User: How does the starting design sit on its target, an archaeal DUF2795 domain-containing protein?
Target: MTDDEAAPEAVYGVTFGPLKPALREHAYPVTKEELIEQYGGFELDHADGTDRLEAVLRRTDVATFREPQQVRDAILAVVGVDGTGNPVDPETVGRETGDWSRRSP
Starting minibinder: SYRRALFMAFRAISEYLRHGDSDMAEIAALIAQEIVREARRGGGSLSRQERRIFRIYLEWLARRARKYPKIRRIIEEMIRALR

This is the structural model for those sequences.
Amino acid sequence: MTDDEAAPEAVYGVTFGPLKPALREHAYPVTKEELIEQYGGFELDHADGTDRLEAVLRRTDVATFREPQQVRDAILAVVGVDGTGNPVDPETVGRETGDWSRRSP
Amino acid sequence: SYRRALFMAFRAISEYLRHGDSDMAEIAALIAQEIVREARRGGGSLSRQERRIFRIYLEWLARRARKYPKIRRIIEEMIRALR
Repeated sequence: MTDDEAAPEAVYGVTFGPLKPALREHAYPVTKEELIEQYGGFELDHADGTDRLEAVLRRTDVATFREPQQVRDAILAVVGVDGTGNPVDPETVGRETGDWSRRSP
Repeated sequence: SYRRALFMAFRAISEYLRHGDSDMAEIAALIAQEIVREARRGGGSLSRQERRIFRIYLEWLARRARKYPKIRRIIEEMIRALR
């Protein structure tokens, strides 16, 4: 079975693509509005279709992110679904998705 | 703006690669390359941070295009142009 080209890694049904390395290499802390300004044009594929990051972030209540996994978790809380198609629990997301952090000097 | 046009072009490359349409992926890459060239001629059309973000996106695209040497080469030329 062909494996790596046809199935980009999805987390709770969300494919982050190039947004993952971009967020991991950004400087933190960062505001939601700065992320929208810089990365708002990135697109996210999820169970219900495709949305721009700007649209997804405007649906979260988090104003400032201290680490890239906080951005990931906020995105998953908006558009993520579990294996049965139900919305993800934010508490579960943080525990199960692991560490995205790449600390810079 | 060049920013929006580049996001759309990079997304198109990704989608054509995902669907195995390498001919259309190559066309999308050439279109993206022309947009990069025009932005460079515009002097300051892309900020330093925008160039960095686009280099990250292009590096990711290059990995997805590893089986397509011509497409990968076009992507690598854009990366160099955005330094």

Expert: Binder helix 1 lies against the target's E37–D45 stretch, while helix 3 covers target G17–E25 and reaches Q38, Y39 and F42. All structures and binding effects here are computed rather than measured.

User: The first mutant combines R4M and R11P. Binder R4 has no steady contact, while R11 forms salt bridges with target E43 and D45. In the model, does the complex tighten or loosen?

Expert: It loosens, with no reliable pose. Proline removes the salt bridges and may disrupt helix 1, though the two mutations aren't separated.

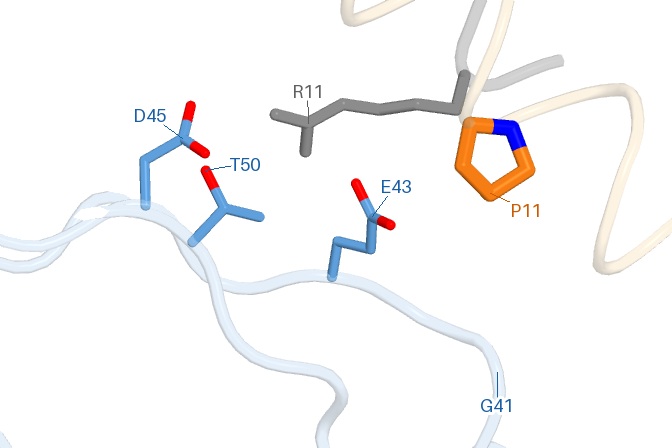
R11P near target E43 and D45, with the old side chain gray, the new orange and target residues blue. In every panel, a dashed line is a polar contact in that particular model; the text counts only contacts that most of the models share.

User: What happens with R3V, Q49P and R64N? Binder R3 hydrogen-bonds to the target's E37 and Q38 backbone, Q49 hydrogen-bonds to Q38, and R64 grazes E5 and P8.

Expert: Predicted binding deteriorates sharply, and the placement becomes uncertain. Lost hydrogen bonds and a proline in helix 3 could both contribute.

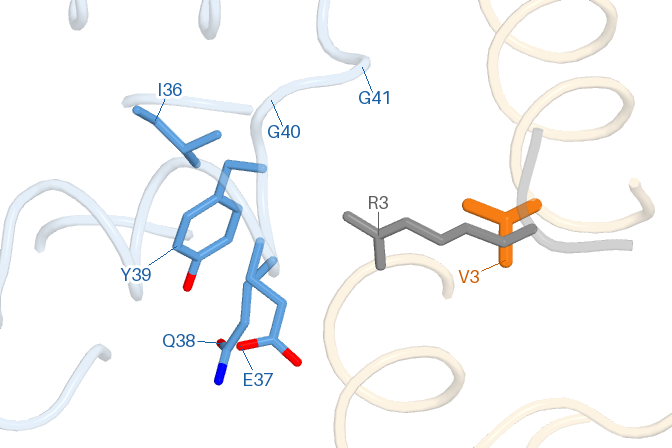
R3V near target E37 and Q38.

User: Would I53F with that same R64 changed to leucine, R64L, be worse or better? Binder I53 rests against target Q38, Y39 and F42.

Expert: Far better, by prediction, so this becomes the current lead. F53 contacts target A22, Y39 and F42, and L64 meets A6, although binder R3 loses its bond to Q38. The larger ring plausibly fills a hydrophobic patch, but neither mutation is isolated.

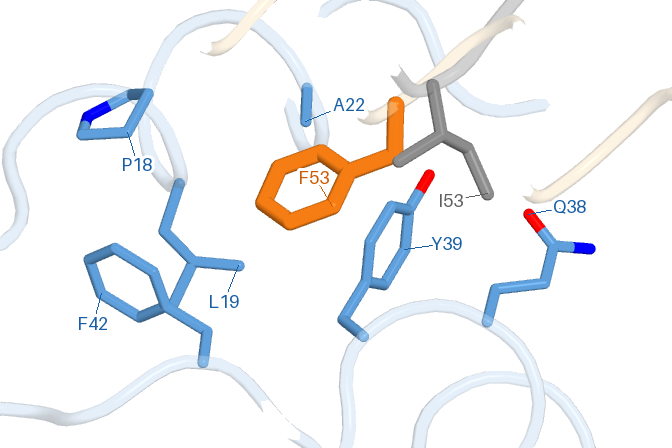
I53F among target A22, Y39 and F42.

User: Is R11H, S45P and L64R better, worse or the same? Binder R11 pairs with target E43 and D45, loop residue S45 has no lasting contact, and L64 touches target A6.

Expert: Much worse in the model, which finds no convincing complex. Proline might distort the loop, but any of the three could be responsible.

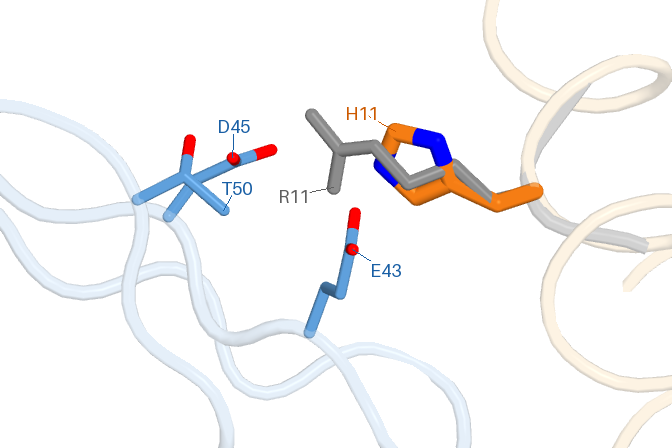
R11H overlaid on the earlier pose, near target E43 and D45.

User: Would R3F, E15D and Q49D improve our hit? Binder R3 bonds to target E37's backbone, E15 sits near the like-charged D45, and Q49 leans on Q38.

Expert: No, a large predicted setback, without a dependable pose. Phenylalanine cannot make arginine's hydrogen bond, and extra negative charge may suit this acidic target poorly.

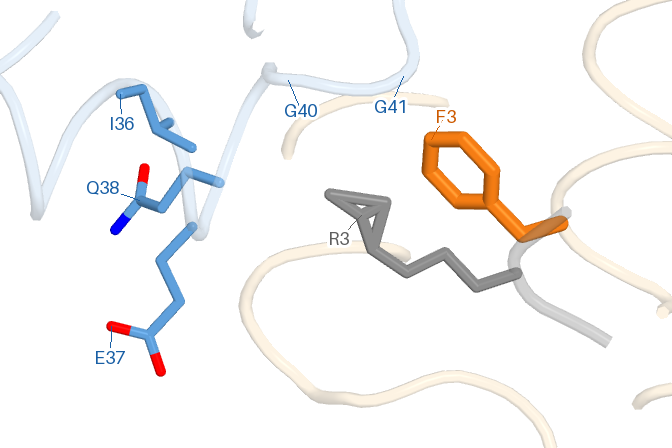
R3F near target E37 and Q38.

User: Does R11H alone, replacing the arginine paired with target E43 and D45, tighten or loosen the modelled complex?

Expert: It tightens it, giving a new lead. H11 lies against both acids and hydrogen-bonds to D45, so a compact polar ring may fit better than a long, flexible charge. The earlier triple's loss therefore probably involves S45P or L64R.

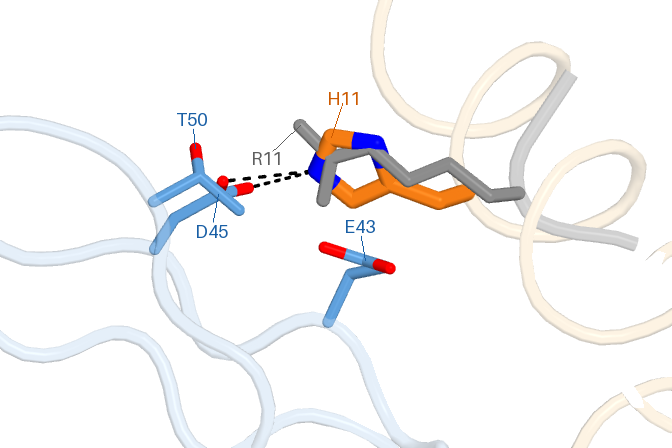
R11H beside target E43 and D45.

User: What happens with R80A, on binder helix 4, where the arginine makes no regular target contact?

Expert: Binding probably stays level, so the lead stands. A80 is also away from the interface, although binder R18 loses a salt bridge to target D45.

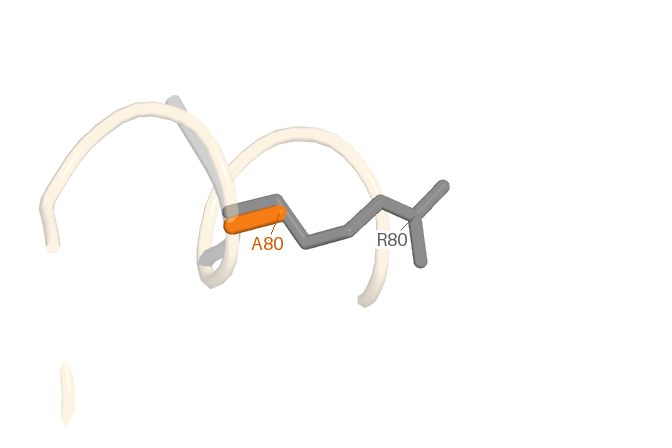
R80A, with no target residue close enough to draw.

User: Binder L64 now rests on target P8. Would L64I be worse or better?

Expert: Neither, by prediction, and we keep leucine. I64 only brushes P8, while binder R66 picks up target E5. This edge seems tolerant.

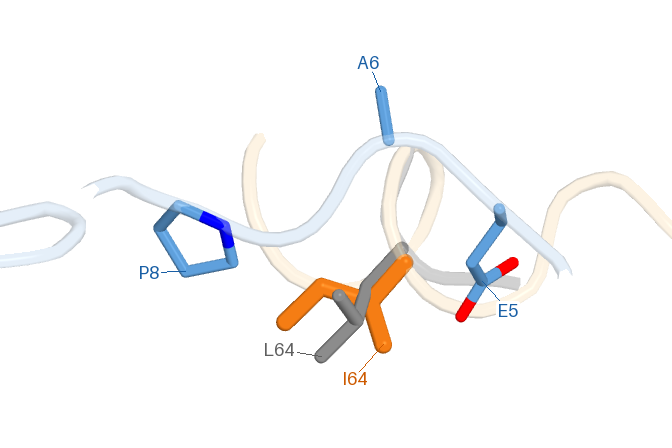
L64I near target E5, A6 and P8.

User: Binder F7 covers target G41 and F42. How does F7A compare with the current lead?

Expert: Its computed binding is far worse. A7 hardly reaches G41 and loses F42. Glycine leaves backbone exposed for a flat ring to cover, which a methyl group presumably cannot do.

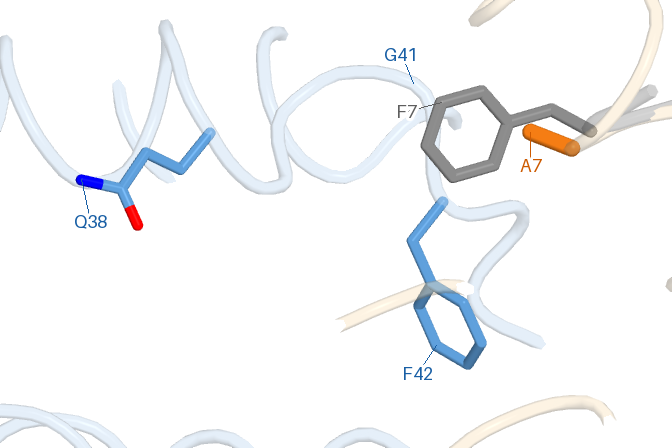
F7A near target G41 and F42.

User: Would W60I be an improvement? Binder W60 spans target P8, G17 and P18.

Expert: No, the model shows a major setback and no trustworthy pose. Proline rings pack well against aromatic faces, and isoleucine probably lacks the breadth to cover this patch.

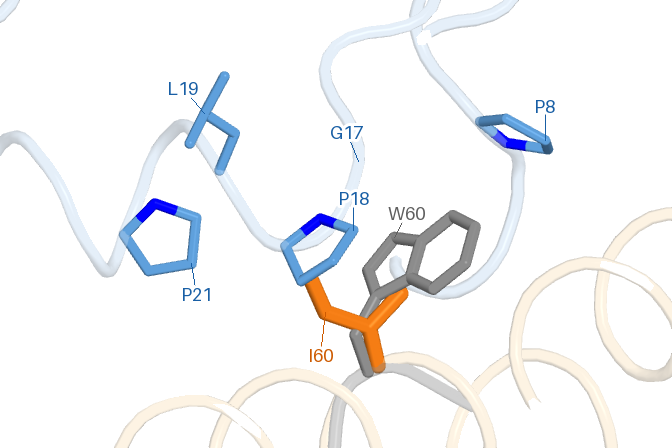
W60I overlaid on the earlier pose, near target P8, G17 and P18.

User: Do R3Y, F53V and I56F tighten or loosen the complex? Binder R3 bonds to target E37, F53 contacts A22, Y39 and F42, and I56 contacts P21 and A22.

Expert: They loosen it greatly in the model, leaving the pose unresolved. Valine may leave a gap and F56 may crowd its neighbours, but the causes can't be separated.

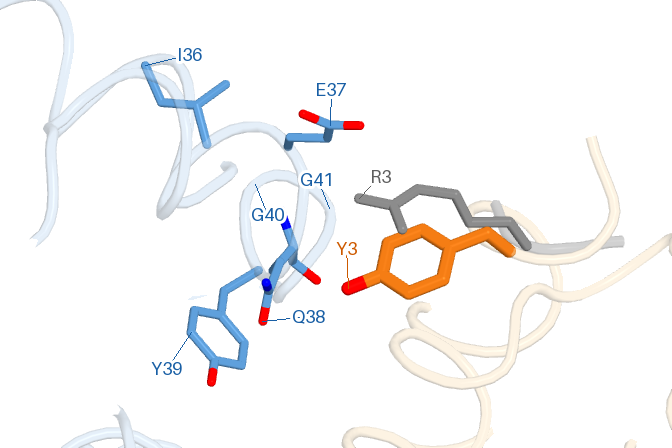
R3Y overlaid on the earlier pose, near target E37 and Q38.

User: What about F7R, H11R and L64R together? Binder F7 covers target G41 and F42, H11 meets E43 and D45, and L64 touches P8.

Expert: Predicted binding falls steeply, with no clear placement. This mutant removes the ring at 7 and undoes the favourable histidine, both likely costs.

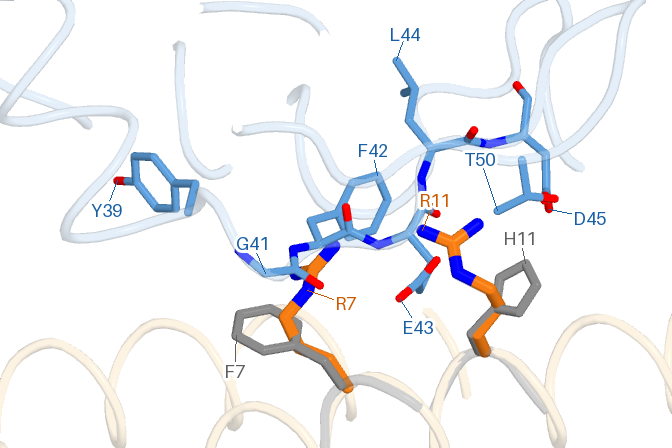
H11R and F7R overlaid on the earlier pose, near target G41, F42, E43 and D45.

User: Would F7Q, replacing that ring over target G41 and F42, be worse or better?

Expert: Far worse, the model says. Q7 keeps G41 but loses F42, and a new contact between binder R18 and target P8 doesn't compensate. Length without a ring seems insufficient.

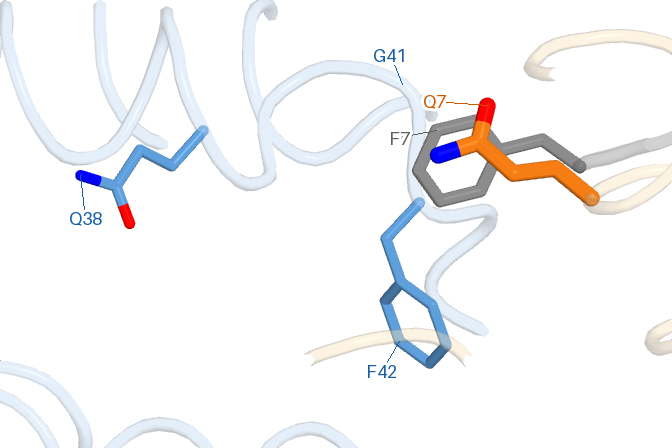
F7Q near target G41 and F42.

User: Is E50D, R52K and L64R better, worse or the same? Binder E50 has no stable contact, R52 forms a salt bridge with target E25, and L64 touches P8.

Expert: Better in the prediction, and all three carry forward. D50 grazes target Q38, K52 keeps the bridge, and R64 retains P8 while hydrogen-bonding to A6's backbone. Binder R18 trades target D45 for P8. The new hydrogen bond might help, but no mutation is isolated here.

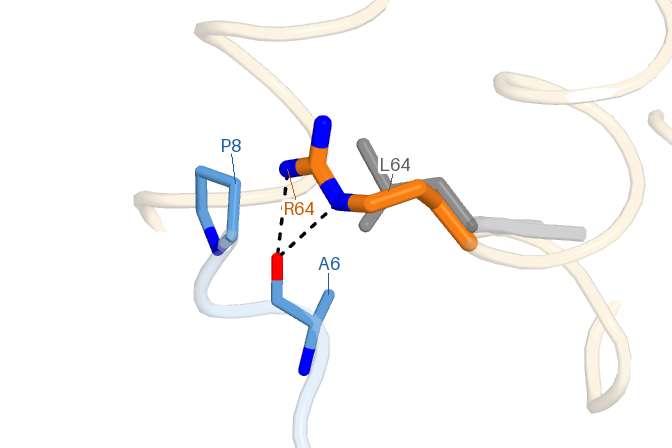
L64R beside target A6 and P8.

User: Would F7R with Y57T improve on that lead? Binder F7 now contacts target Y39, G41 and F42, and Y57 contacts P18 and F42.

Expert: No, it's a large computed setback with no settled pose. Two rings flanking target F42 disappear together, probably stripping much of the hydrophobic contact.

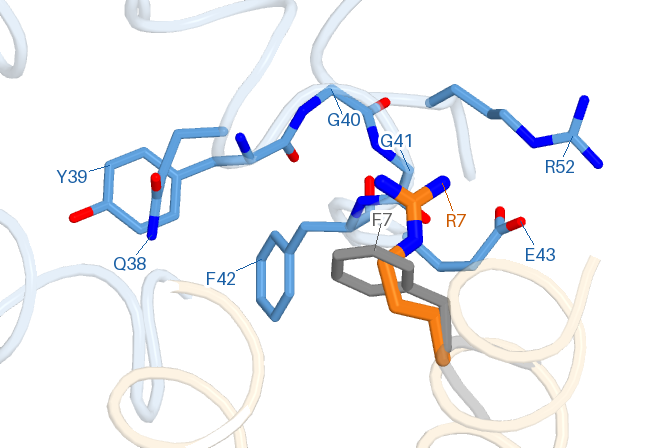
F7R overlaid on the earlier pose, near target Y39, G41 and F42.

User: Does F7Y, on that same target patch of Y39, G41 and F42, tighten or loosen things?

Expert: Neither; modelled binding is about unchanged, so F7 stays. Y7 keeps G41 and F42, drops Y39 and hydrogen-bonds to Q38's backbone. Keeping the ring appears to be what counts.

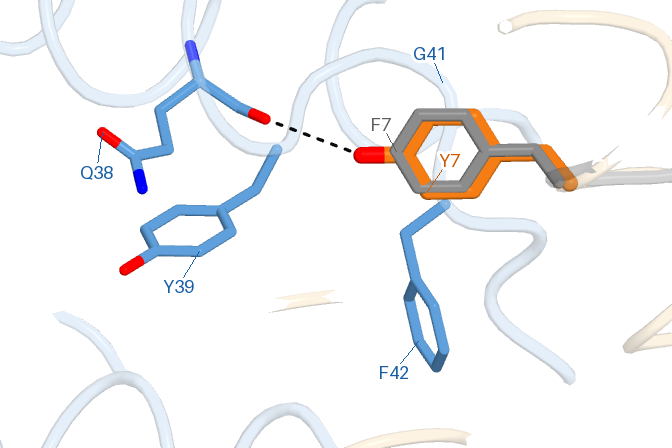
F7Y near target Q38, G41 and F42.

User: What happens when F7R alone replaces the ring against target Y39, G41 and F42?

Expert: Binding probably deteriorates badly. Of those three, R7 keeps only G41, and it approaches the target's positively charged R52. Binder H11 loses its E43 contact and D45 hydrogen bond, though I56 gains target E25. Lost packing is the likely common cause with alanine and glutamine, and repulsion may add to it.

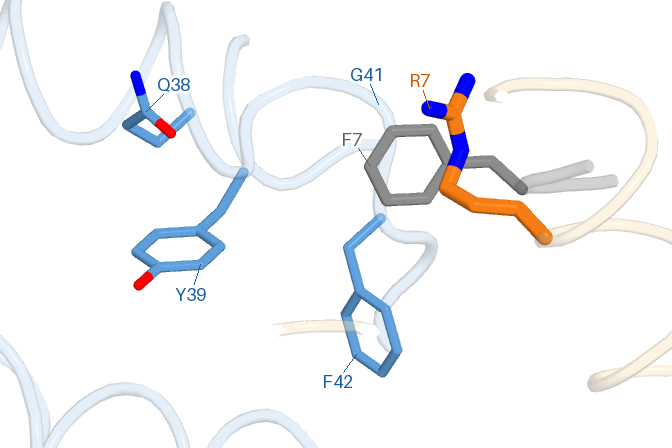
F7R near target Y39, G41 and F42.

User: Binder R64 bonds to target A6 and touches P8. Would R64L be worse or better?

Expert: Neither, in the model, so R64 stays. L64 contacts target A7 and P8, and binder R18 regains its D45 bridge. The A6 bond looks dispensable, suggesting that the earlier gains owe more to I53F and to E50D, R52K or both.

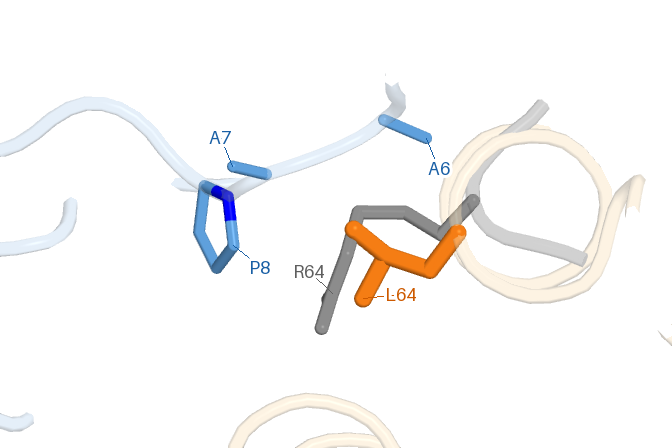
R64L near target A6, A7 and P8.

User: Which design comes out best overall?

Expert: The one carrying R11H, E50D, R52K and I53F, with position 64 back at arginine. It is predicted to bind far better than the start, with a confidently modelled interface.
Final sequence: SYRRALFMAFHAISEYLRHGDSDMAEIAALIAQEIVREARRGGGSLSRQDRKFFRIYLEWLARRARKYPKIRRIIEEMIRALR

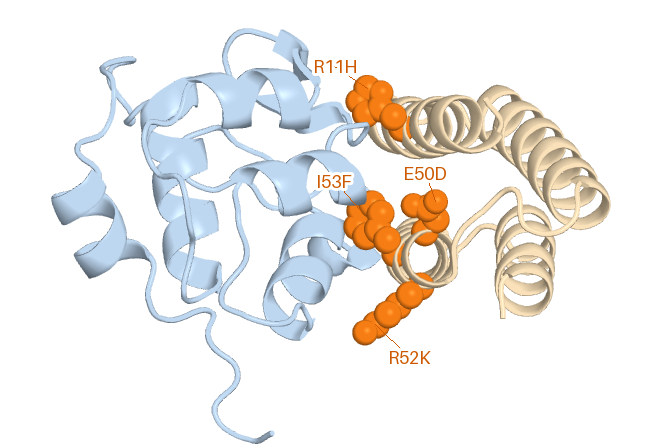
The final complex, with the target pale blue, the binder pale orange and side chains differing from the start as orange spheres.

User: What does this target want from a binder?

Expert: The predictions favor aromatic rings: phenylalanine or tyrosine at binder 7 over target G41 and F42, tryptophan at 60 over G17 and P18, and probably phenylalanine at 53 between A22, Y39 and F42. At binder 11, histidine beats arginine against target E43 and D45.

Binder I56 and Y57 extend the hydrophobic face, R3 bonds to target backbone, and a positive charge at 52 pairs with target E25, though none is tested alone. Binder positions 64 and 80 appear tolerant.

The predictions argue against small, polar or charged replacements for the ring at 7, against shrinking W60 and, less certainly, against prolines in or just before the binding helices.